# Reading a minibinder's interface with GldH, one mutation at a time

The target is the gliding motility lipoprotein GldH, or possibly one domain of it, from an unclassified member of the Bacteroidota.

Target sequence: MKNSVGLFLLIGLLAVACNRNEPISQFHTFPNATWARFENLDFEFPVEDIEKGYDFTIILKHTAKFPADALSINVVMNTPGGEERIRDHNLFLKDRDGVFIGYETDGIFNRTIKLREGMKFQEPGLVKFDIENLMTKYYTPGIIEIGIVMEVAEE

Starting 66-residue minibinder: QKYREDLDEDDPEYAENRKKKFQEYLKEMKKEMEENKDPEEAEKMRKHMEQEIEKFKELMERQENQ

Structure prediction before any mutation:
């Protein structure tokens, strides 16, 4: 009786987990809104359907205490097939007039930055991202949260 | 002091841009360590800087082999 009930619950959970069209997101929150250079960020996303393309978007929450025009990062992506792709980004958080970009609520600015668009994978498995802080100071104030969202790309 | 928006590791300017950023980082890091009032924090920063130097050397070697 117990084993049969546990089995049904497991099957039900697997069926719900197979909804592949929902966006998947992961976030890192920084204590005291401060990101140190030694704090590398790791993200993992399951890719099941290799016939689909996927979009990856960086979500960034920051305050006006951010001390520069741009947040410099390094992004390493490791694919299920064993490929490694490396790209440096300068995420401009201020416009040419020195005004912070994006929607602000209660002193928190929200930014969305497209990382990859329509990417297809040769094998199913985990797509991994590593983000490094490339700012010139050891501590970067004003960074509340960094996340990545994976979505199935539109055709 | 204008940074380019994005650079792939295949970009011909990638290695030089990363070297410039790293040199600026090292200069600032040494200053921050010398000005730090907490000796334990300064030593922690020094150890991390040493690890980043080794990682940077490996990155530059990778770029030379491209």
């Amino acid at each position: 009786m117990k084993n049969s009930v546990g089995l049904f619950l497991l099957i039900g959970l697997l069926a719900v987990a197979c909804n592949r069209n929902e966006p998947i997101s992961q976030f890192h929150t920084f204590p005291n809104a401060t990101w140190a250079r030694f704090e590398n960020l790791d993200f993992e996303f399951p890719v099941e359907d290799i016939e689909k393309g996927y979009d990856f978007t960086i979500i960034l929450k920051h305050t006006a205490k951010f001390p520069a025009d741009a947040l410099s990062i390094n992004v390493v992506m490791n694919t299920p097939g064993g490929e490694e792709r490396i790209r440096d980004h300068n995420l401009f958080l201020k416009d040419r007039d020195g005004v912070f970009i994006g929607y602000e609520t209660d002193g928190i600015f929200n930014r969305t930055i497209k990382l990859r668009e329509g990417m297809k994978f040769q094998e199913p498995g985990l797509v991994k991202f590593d983000i490094e802080n490339l700012m010139t100071k050891y501590y970067t104030p004003g960074i509340i949260e960094i996340g990545i969202v994976m979505e199935v790309a539109e055709e | 002091q204008k940074y380019r928006e994005d650079l792939d590791e295949d970009d011909p300017e990638y290695a030089e841009n990363r070297k410039k950023k790293f040199q600026e980082y090292l200069k600032e890091m040494k200053k921050e360590m010398e000005e730090n009032k907490d000796p334990e924090e300064a030593e922690k920063m020094r150890k991390h800087m040493e690890q980043e130097i080794e990682k940077f050397k490996e990155l530059m070697e990778r770029q030379e082999n491209q």

Every structure and binding verdict here comes from computation rather than experiment.

The binder lays a short strand alongside the target, with backbone hydrogen bonds running from its E5, L7 and E9 to target N90, D88 and I86. Its first helix stretches from target D88 to the loop carrying T136, K137 and Y138. Its second helix meets that loop too, and forms salt bridges with target R37, E132 and E84.

Each variant mutates the best binder so far, called the template.

## 1. Y3T

Binder Y3, in the loop before the strand, only grazes target F92. Does Y3T give the target a stronger predicted partner than the template?

Prediction: No, a weaker one.

T3 makes no lasting contact with the target. Threonine may be too small for this spot, though losing so faint a contact is a thin explanation.

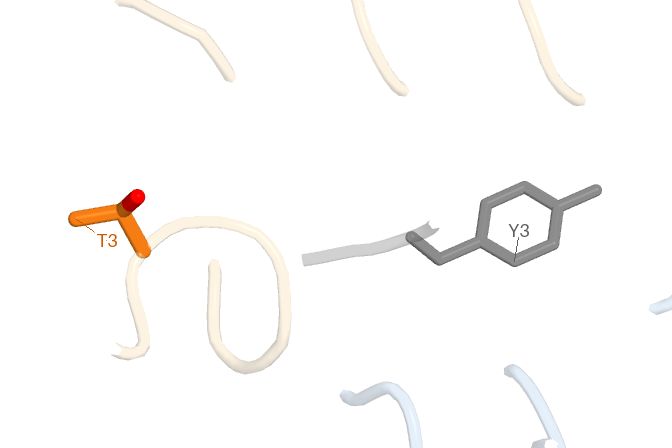
Y3T, with the old binder overlaid on the new pose, the old side chain gray and the new one orange; target residues, blue in these close-ups, are too distant to appear. Dashes in these pictures mark polar contacts in a single prediction; some don't hold up in repeat predictions, and the text doesn't count them.

## 2. E32L

Binder E32, in the first helix, rests against target K137 and hydrogen-bonds to the backbone of Y138. What does E32L do to predicted affinity?

Prediction: Lowers it sharply.

The binder no longer finds a convincing placement. Leucine cannot hydrogen-bond through its side chain, so a polar link to this target loop may matter.

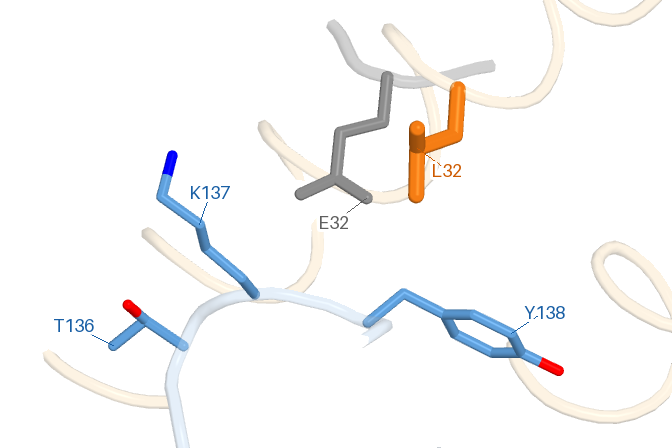
E32L beside target T136, K137 and Y138.

## 3. E52K

In the second helix, binder E52 forms a salt bridge with target R37. Is the E52K variant expected to bind worse than the template?

Prediction: Yes, far worse.

No reliable pose emerges. Reversing the charge probably turns attraction to the arginine into repulsion.

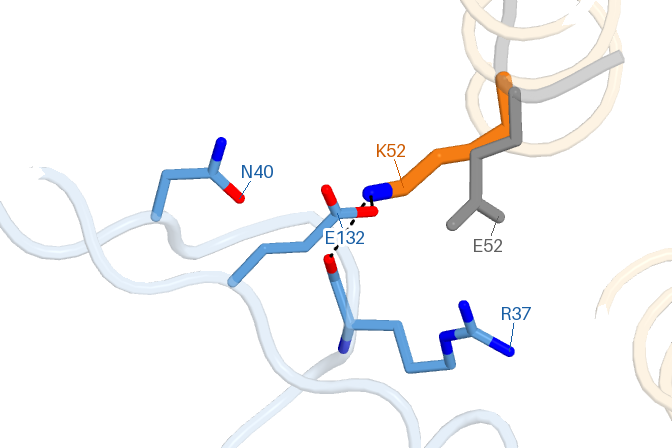
E52K with target R37, N40 and E132.

## 4. L7E

Binder L7 sits in the strand, its backbone paired with that of target D88. Claim: L7E makes a better binder in the model. Agree or disagree?

Prediction: Disagree; it binds worse.

The pairing disappears, and E7 merely brushes target R87. Binder D6 also loses target H89, and binder R18 loses its salt bridge to D88. Another acid in an already acidic strand, near the acidic D88, plausibly unsettles the region.

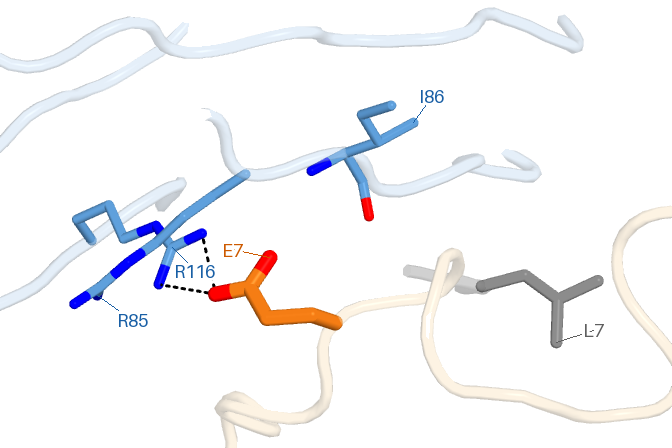
L7E near target R85, I86 and R116, with the old binder overlaid on the new pose.

## 5. Y14D

Binder Y14, in the first helix, lies against target D88 and hydrogen-bonds to it. Would Y14D offer the target a stronger partner, as modelled?

Prediction: No, a much weaker one.

The complex cannot be placed with confidence. Aspartate gives up the ring and the hydrogen-bond donor while bringing negative charge toward D88, and any of these could hurt.

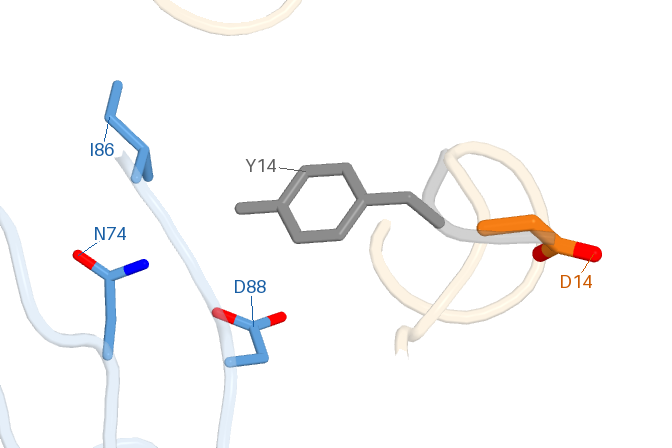
Y14D with target N74, I86 and D88.

## 6. M29Y

Binder M29, also in the first helix, nestles against target Y138. How does computed affinity respond to M29Y?

Prediction: It drops steeply.

The model settles on no trustworthy arrangement. A flexible methionine can mold itself to the target's ring, whereas a rigid tyrosine may not fit.

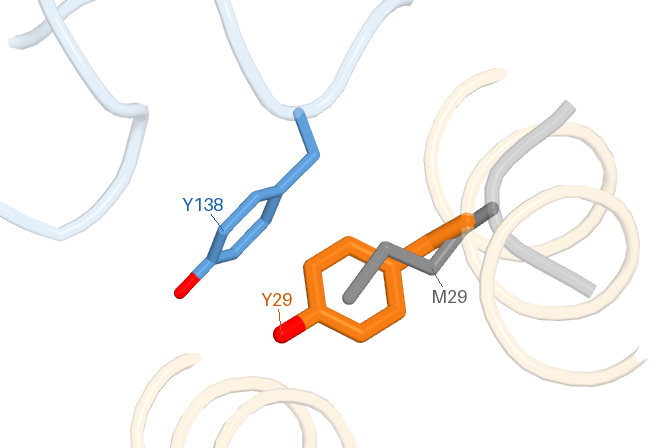
M29Y next to target Y138.

## 7. D6S

From the strand, binder D6 lies against target R87 and H89, forming a salt bridge with the former and a hydrogen bond with the latter. Is D6S predicted to be worse at binding?

Prediction: Yes, worse.

S6 keeps only a glancing contact with R87, and binder E9 loses its backbone pairing with target I86. Serine is polar but apparently cannot replace the carboxylate.

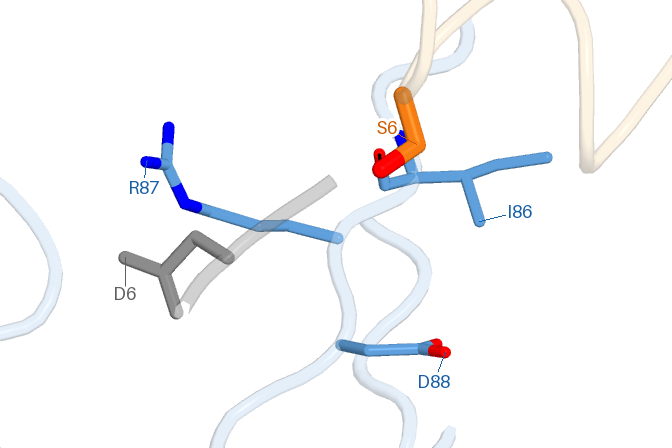
D6S with target I86, R87 and D88, the old binder overlaid on the new pose.

## 8. E32I

Back to binder E32, which touches target K137 and hydrogen-bonds to the Y138 backbone. Claim: E32I improves modelled binding. Agree or disagree?

Prediction: Disagree; it binds worse.

The binder adopts a different pose, with I32 against target T136 and Y138. Isoleucine and leucine both remove the charge and the hydrogen bond, suggesting that nonpolar contact is a poor substitute here.

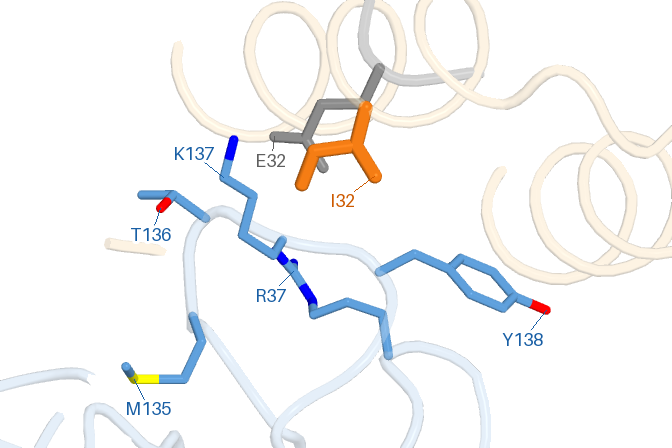
E32I among target R37, T136, K137 and Y138, with the old binder overlaid on the new pose.

## 9. D6V

Binder D6, the partner of target R87 and H89, now becomes valine, a residue common in strands. Does D6V yield a stronger predicted partner?

Prediction: No, a weaker one.

V6 only skims target I86, and binder E9 no longer rests against that residue. Together with the serine result, this points to the aspartate's charge and hydrogen bonding as the useful features.

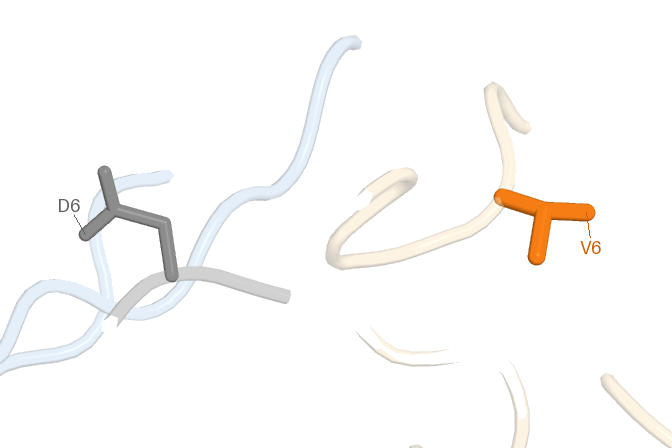
D6V, with the old binder overlaid on the new pose and no target residue near enough to show.

## 10. E24A

Binder E24, in the first helix, leans on target T136. What does E24A do to expected affinity?

Prediction: Raises it.

A24 hardly reaches T136, and binder Y25 loses its contact there as well, so the contacts do not explain the gain. Alanine's preference for helices may contribute. E24A becomes the template.

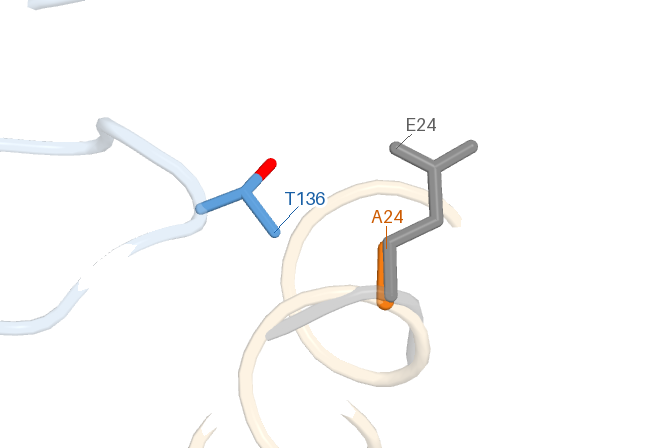
E24A beside target T136.

## 11. L7I

Binder L7 pairs with target D88 through its backbone. Is L7I, a swap between isomers, worse for predicted binding than the new template?

Prediction: Yes, worse.

I7 keeps the pairing, and binder Y3 even gains side-by-side contact with target F92. Neither accounts for the decline. Isoleucine branches closer to the backbone, which may fit the local structure less well.

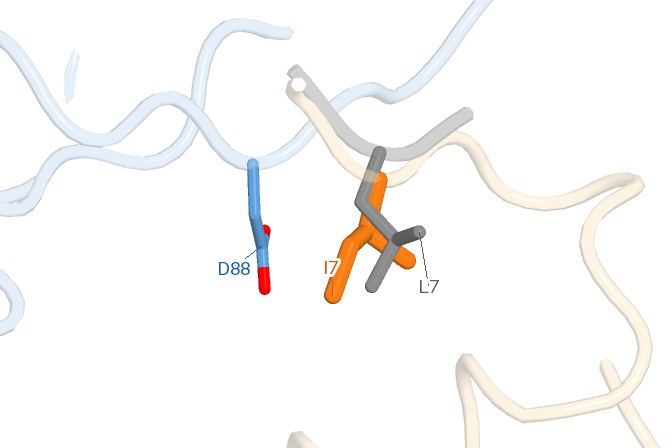
L7I with target D88.

## 12. K44M

Binder K44, in the second helix, has no persistent target contact. Claim: K44M is computed to bind better than the template. Agree or disagree?

Prediction: Disagree; it binds far worse.

M44 makes no persistent contact either, but the pose shifts. Binder E5 loses its backbone pairing with target N90, and D6 leaves target H89. Binder D6 pairs with target I86 instead, and Y25 regains target T136. The strand seems to have slipped, though the contacts do not show why.

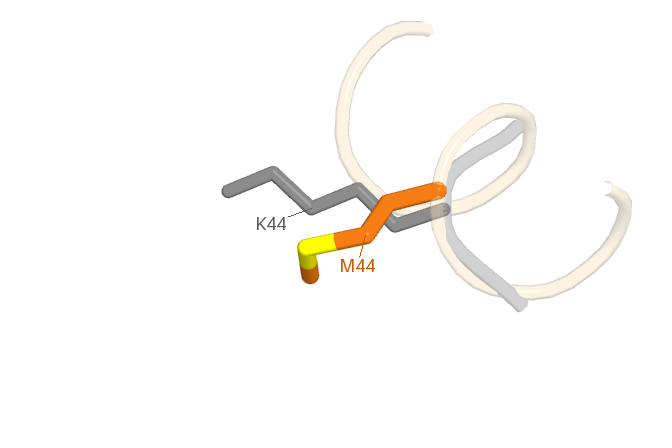
K44M, with no target residue close enough to draw.

## 13. Y3L

In the current template, binder Y3 shares a backbone hydrogen bond with target F92. Does Y3L give the target a stronger partner in the model?

Prediction: Yes, a stronger one.

L3 keeps that bond, and binder Q1 now rests against target D95. Leucine may help the start of the chain settle onto the target, offering nonpolar bulk that threonine lacked, although threonine was tried on an earlier template. The template is now E24A/Y3L.

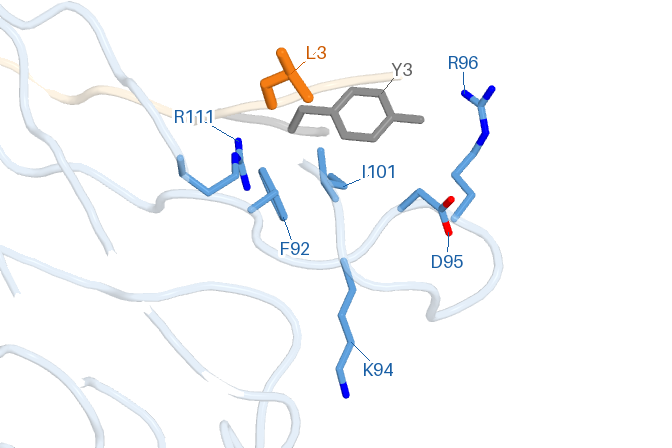
Y3L with target F92, K94, D95, R96, I101 and R111.

## 14. L7I on E24A/Y3L

Binder L7 still pairs with the backbone of target D88. What does L7I do to predicted affinity in this background?

Prediction: Lowers it sharply.

The pairing survives, but binder Q1 loses target D95, while K2 and L3 lose their contacts with target F92. Isoleucine has now cost predicted binding on both templates, which suggests that side-chain shape matters even where the target contact is through the backbone.

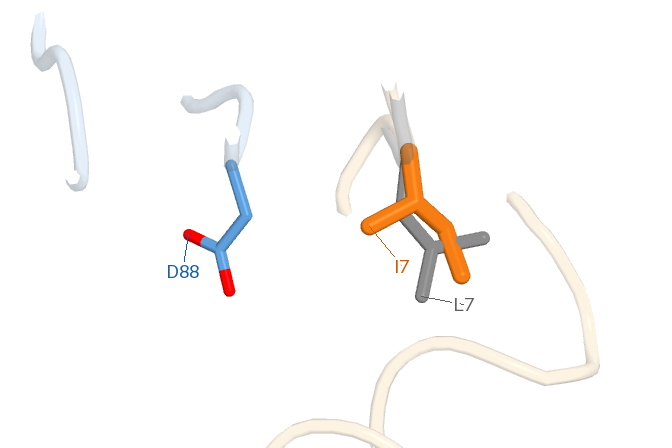
L7I on the E24A/Y3L template, beside target D88.

## 15. E28Q

Binder E28, in the first helix, sits against target T136 and K137 and forms a salt bridge with the lysine. Is E28Q expected to bind worse?

Prediction: No, the two are comparable.

Q28 touches the same residues without the salt bridge, so shape may count for more than charge here. Binder H48 gains contact with target R37. The first three binder residues lose their D95 and F92 contacts again, so that loss alone need not lower predicted binding. The template keeps E28.

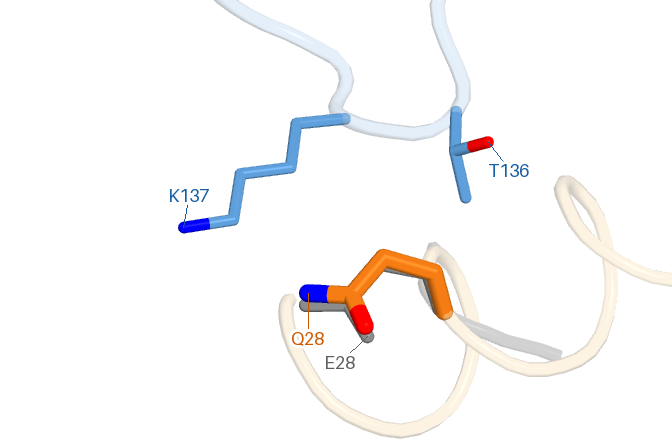
E28Q with target T136 and K137.

## 16. M45L

Binder M45, in the second helix, presses against target Y138. Claim: M45L is the better predicted binder. Agree or disagree?

Prediction: Disagree; it binds worse.

L45 still touches Y138, binder K44 gains a hydrogen bond to target Y139, and the start of the chain lets go of target D95 and F92. These changes give no clear cause, but branched leucine may follow the ring less closely than methionine does.

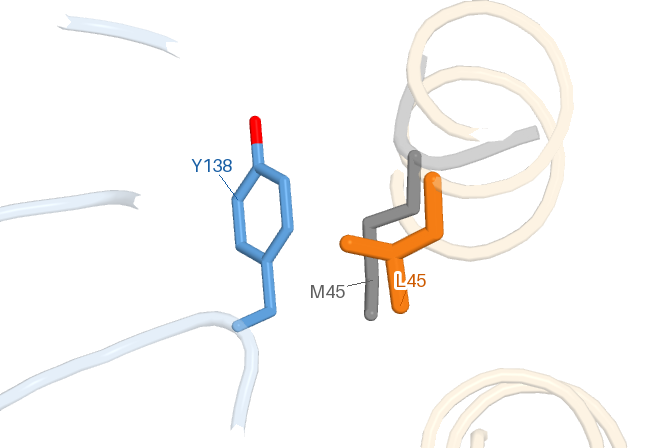
M45L against target Y138.

## 17. K44M on E24A/Y3L

Binder K44 has no stable target contact in this template either. Would K44M now make a stronger partner, as computed?

Prediction: No, a much weaker one.

M44 lies against target F38 and Y138, but the binder takes a different pose. Both K44M variants move the binder, so the lysine may help set its orientation, perhaps through charge or by keeping that face of the helix polar.

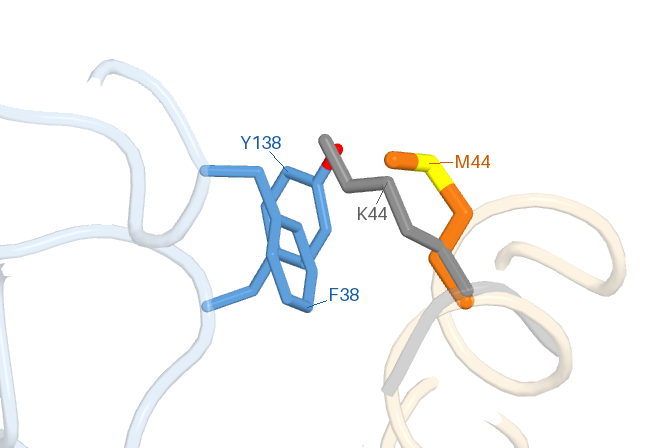
K44M with target F38 and Y138, the old binder overlaid on the new pose.

## 18. N17Y

Binder N17, in the first helix, makes no consistent contact with the target. What does N17Y do to modelled affinity?

Prediction: Nothing meaningful; it holds steady.

Y17 reaches target D88 and hydrogen-bonds to N90. Binder L3 now lies against target N90 and F92, and binder R4 gains a backbone hydrogen bond to N90. Meanwhile, the Q1 and K2 contacts with the target go, as does the L3 backbone bond. Gains and losses may cancel, and the template keeps N17.

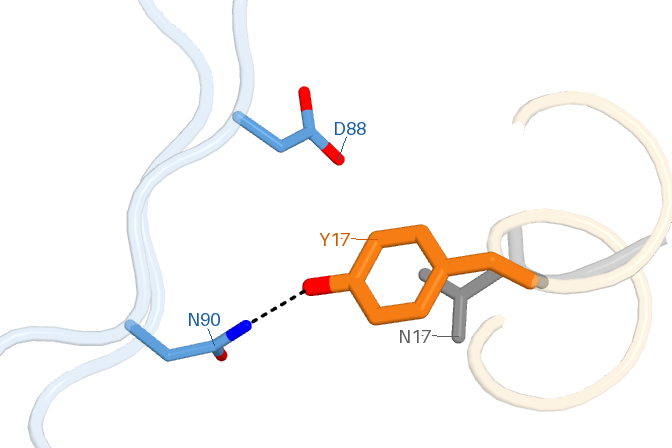
N17Y with target D88 and N90.

## 19. L7M

Binder L7, backbone partner of target D88, becomes methionine. Is L7M predicted to bind worse than the template?

Prediction: No, they are comparable.

M7 preserves the pairing, and the template stays as it is. Like leucine, methionine is nonpolar and unbranched at its first side-chain carbon, which may explain why it is tolerated where glutamate and isoleucine are not.

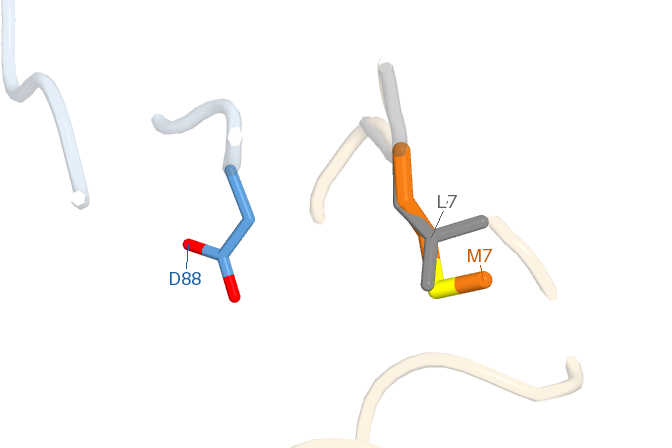
L7M beside target D88.

## What the predictions favor against GldH

The best design is Y3L/E24A. It has a confidently modelled interface and is predicted to bind far better than the starting design.

Final sequence: QKLREDLDEDDPEYAENRKKKFQAYLKEMKKEMEENKDPEEAEKMRKHMEQEIEKFKELMERQENQ

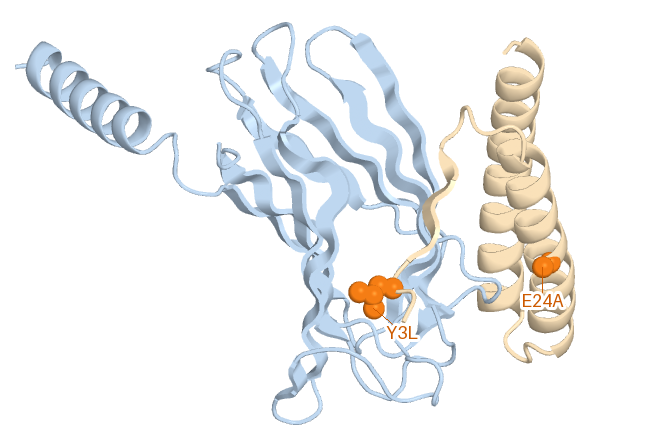
The final complex, with the target pale blue, the binder pale orange and the mutated side chains as orange spheres.

The predictions favor a binder strand paired with the target backbone, from binder L3, E5, L7 and E9 to target F92, N90, D88 and I86. Position 3 does best with leucine. Position 6 prefers aspartate, facing target R87 and H89, over serine or valine. Position 7 takes leucine or methionine, but not glutamate or isoleucine.

On the helices, they favor tyrosine at 14 against target D88, glutamate at 52 opposite target R37, and flexible methionines at 29 and 45 against target Y138. Alanine improves on glutamate at 24, while glutamine at 28 and tyrosine at 17 are tolerated. Binder E32 and K44 are worth keeping, although neither has a steady target contact in the final model.

The salt bridges from binder D8, R18, K55 and R62 to target R87, E132 and E84 also support the modelled interface, as does binder H48 against target F38 and Y138, but none of these positions is tested by mutation.

The changes to avoid are those that set like charges against target R37 or D88, put a bulky ring at binder position 29, or replace the charged side chains at 6, 32 and 44 with nonpolar ones.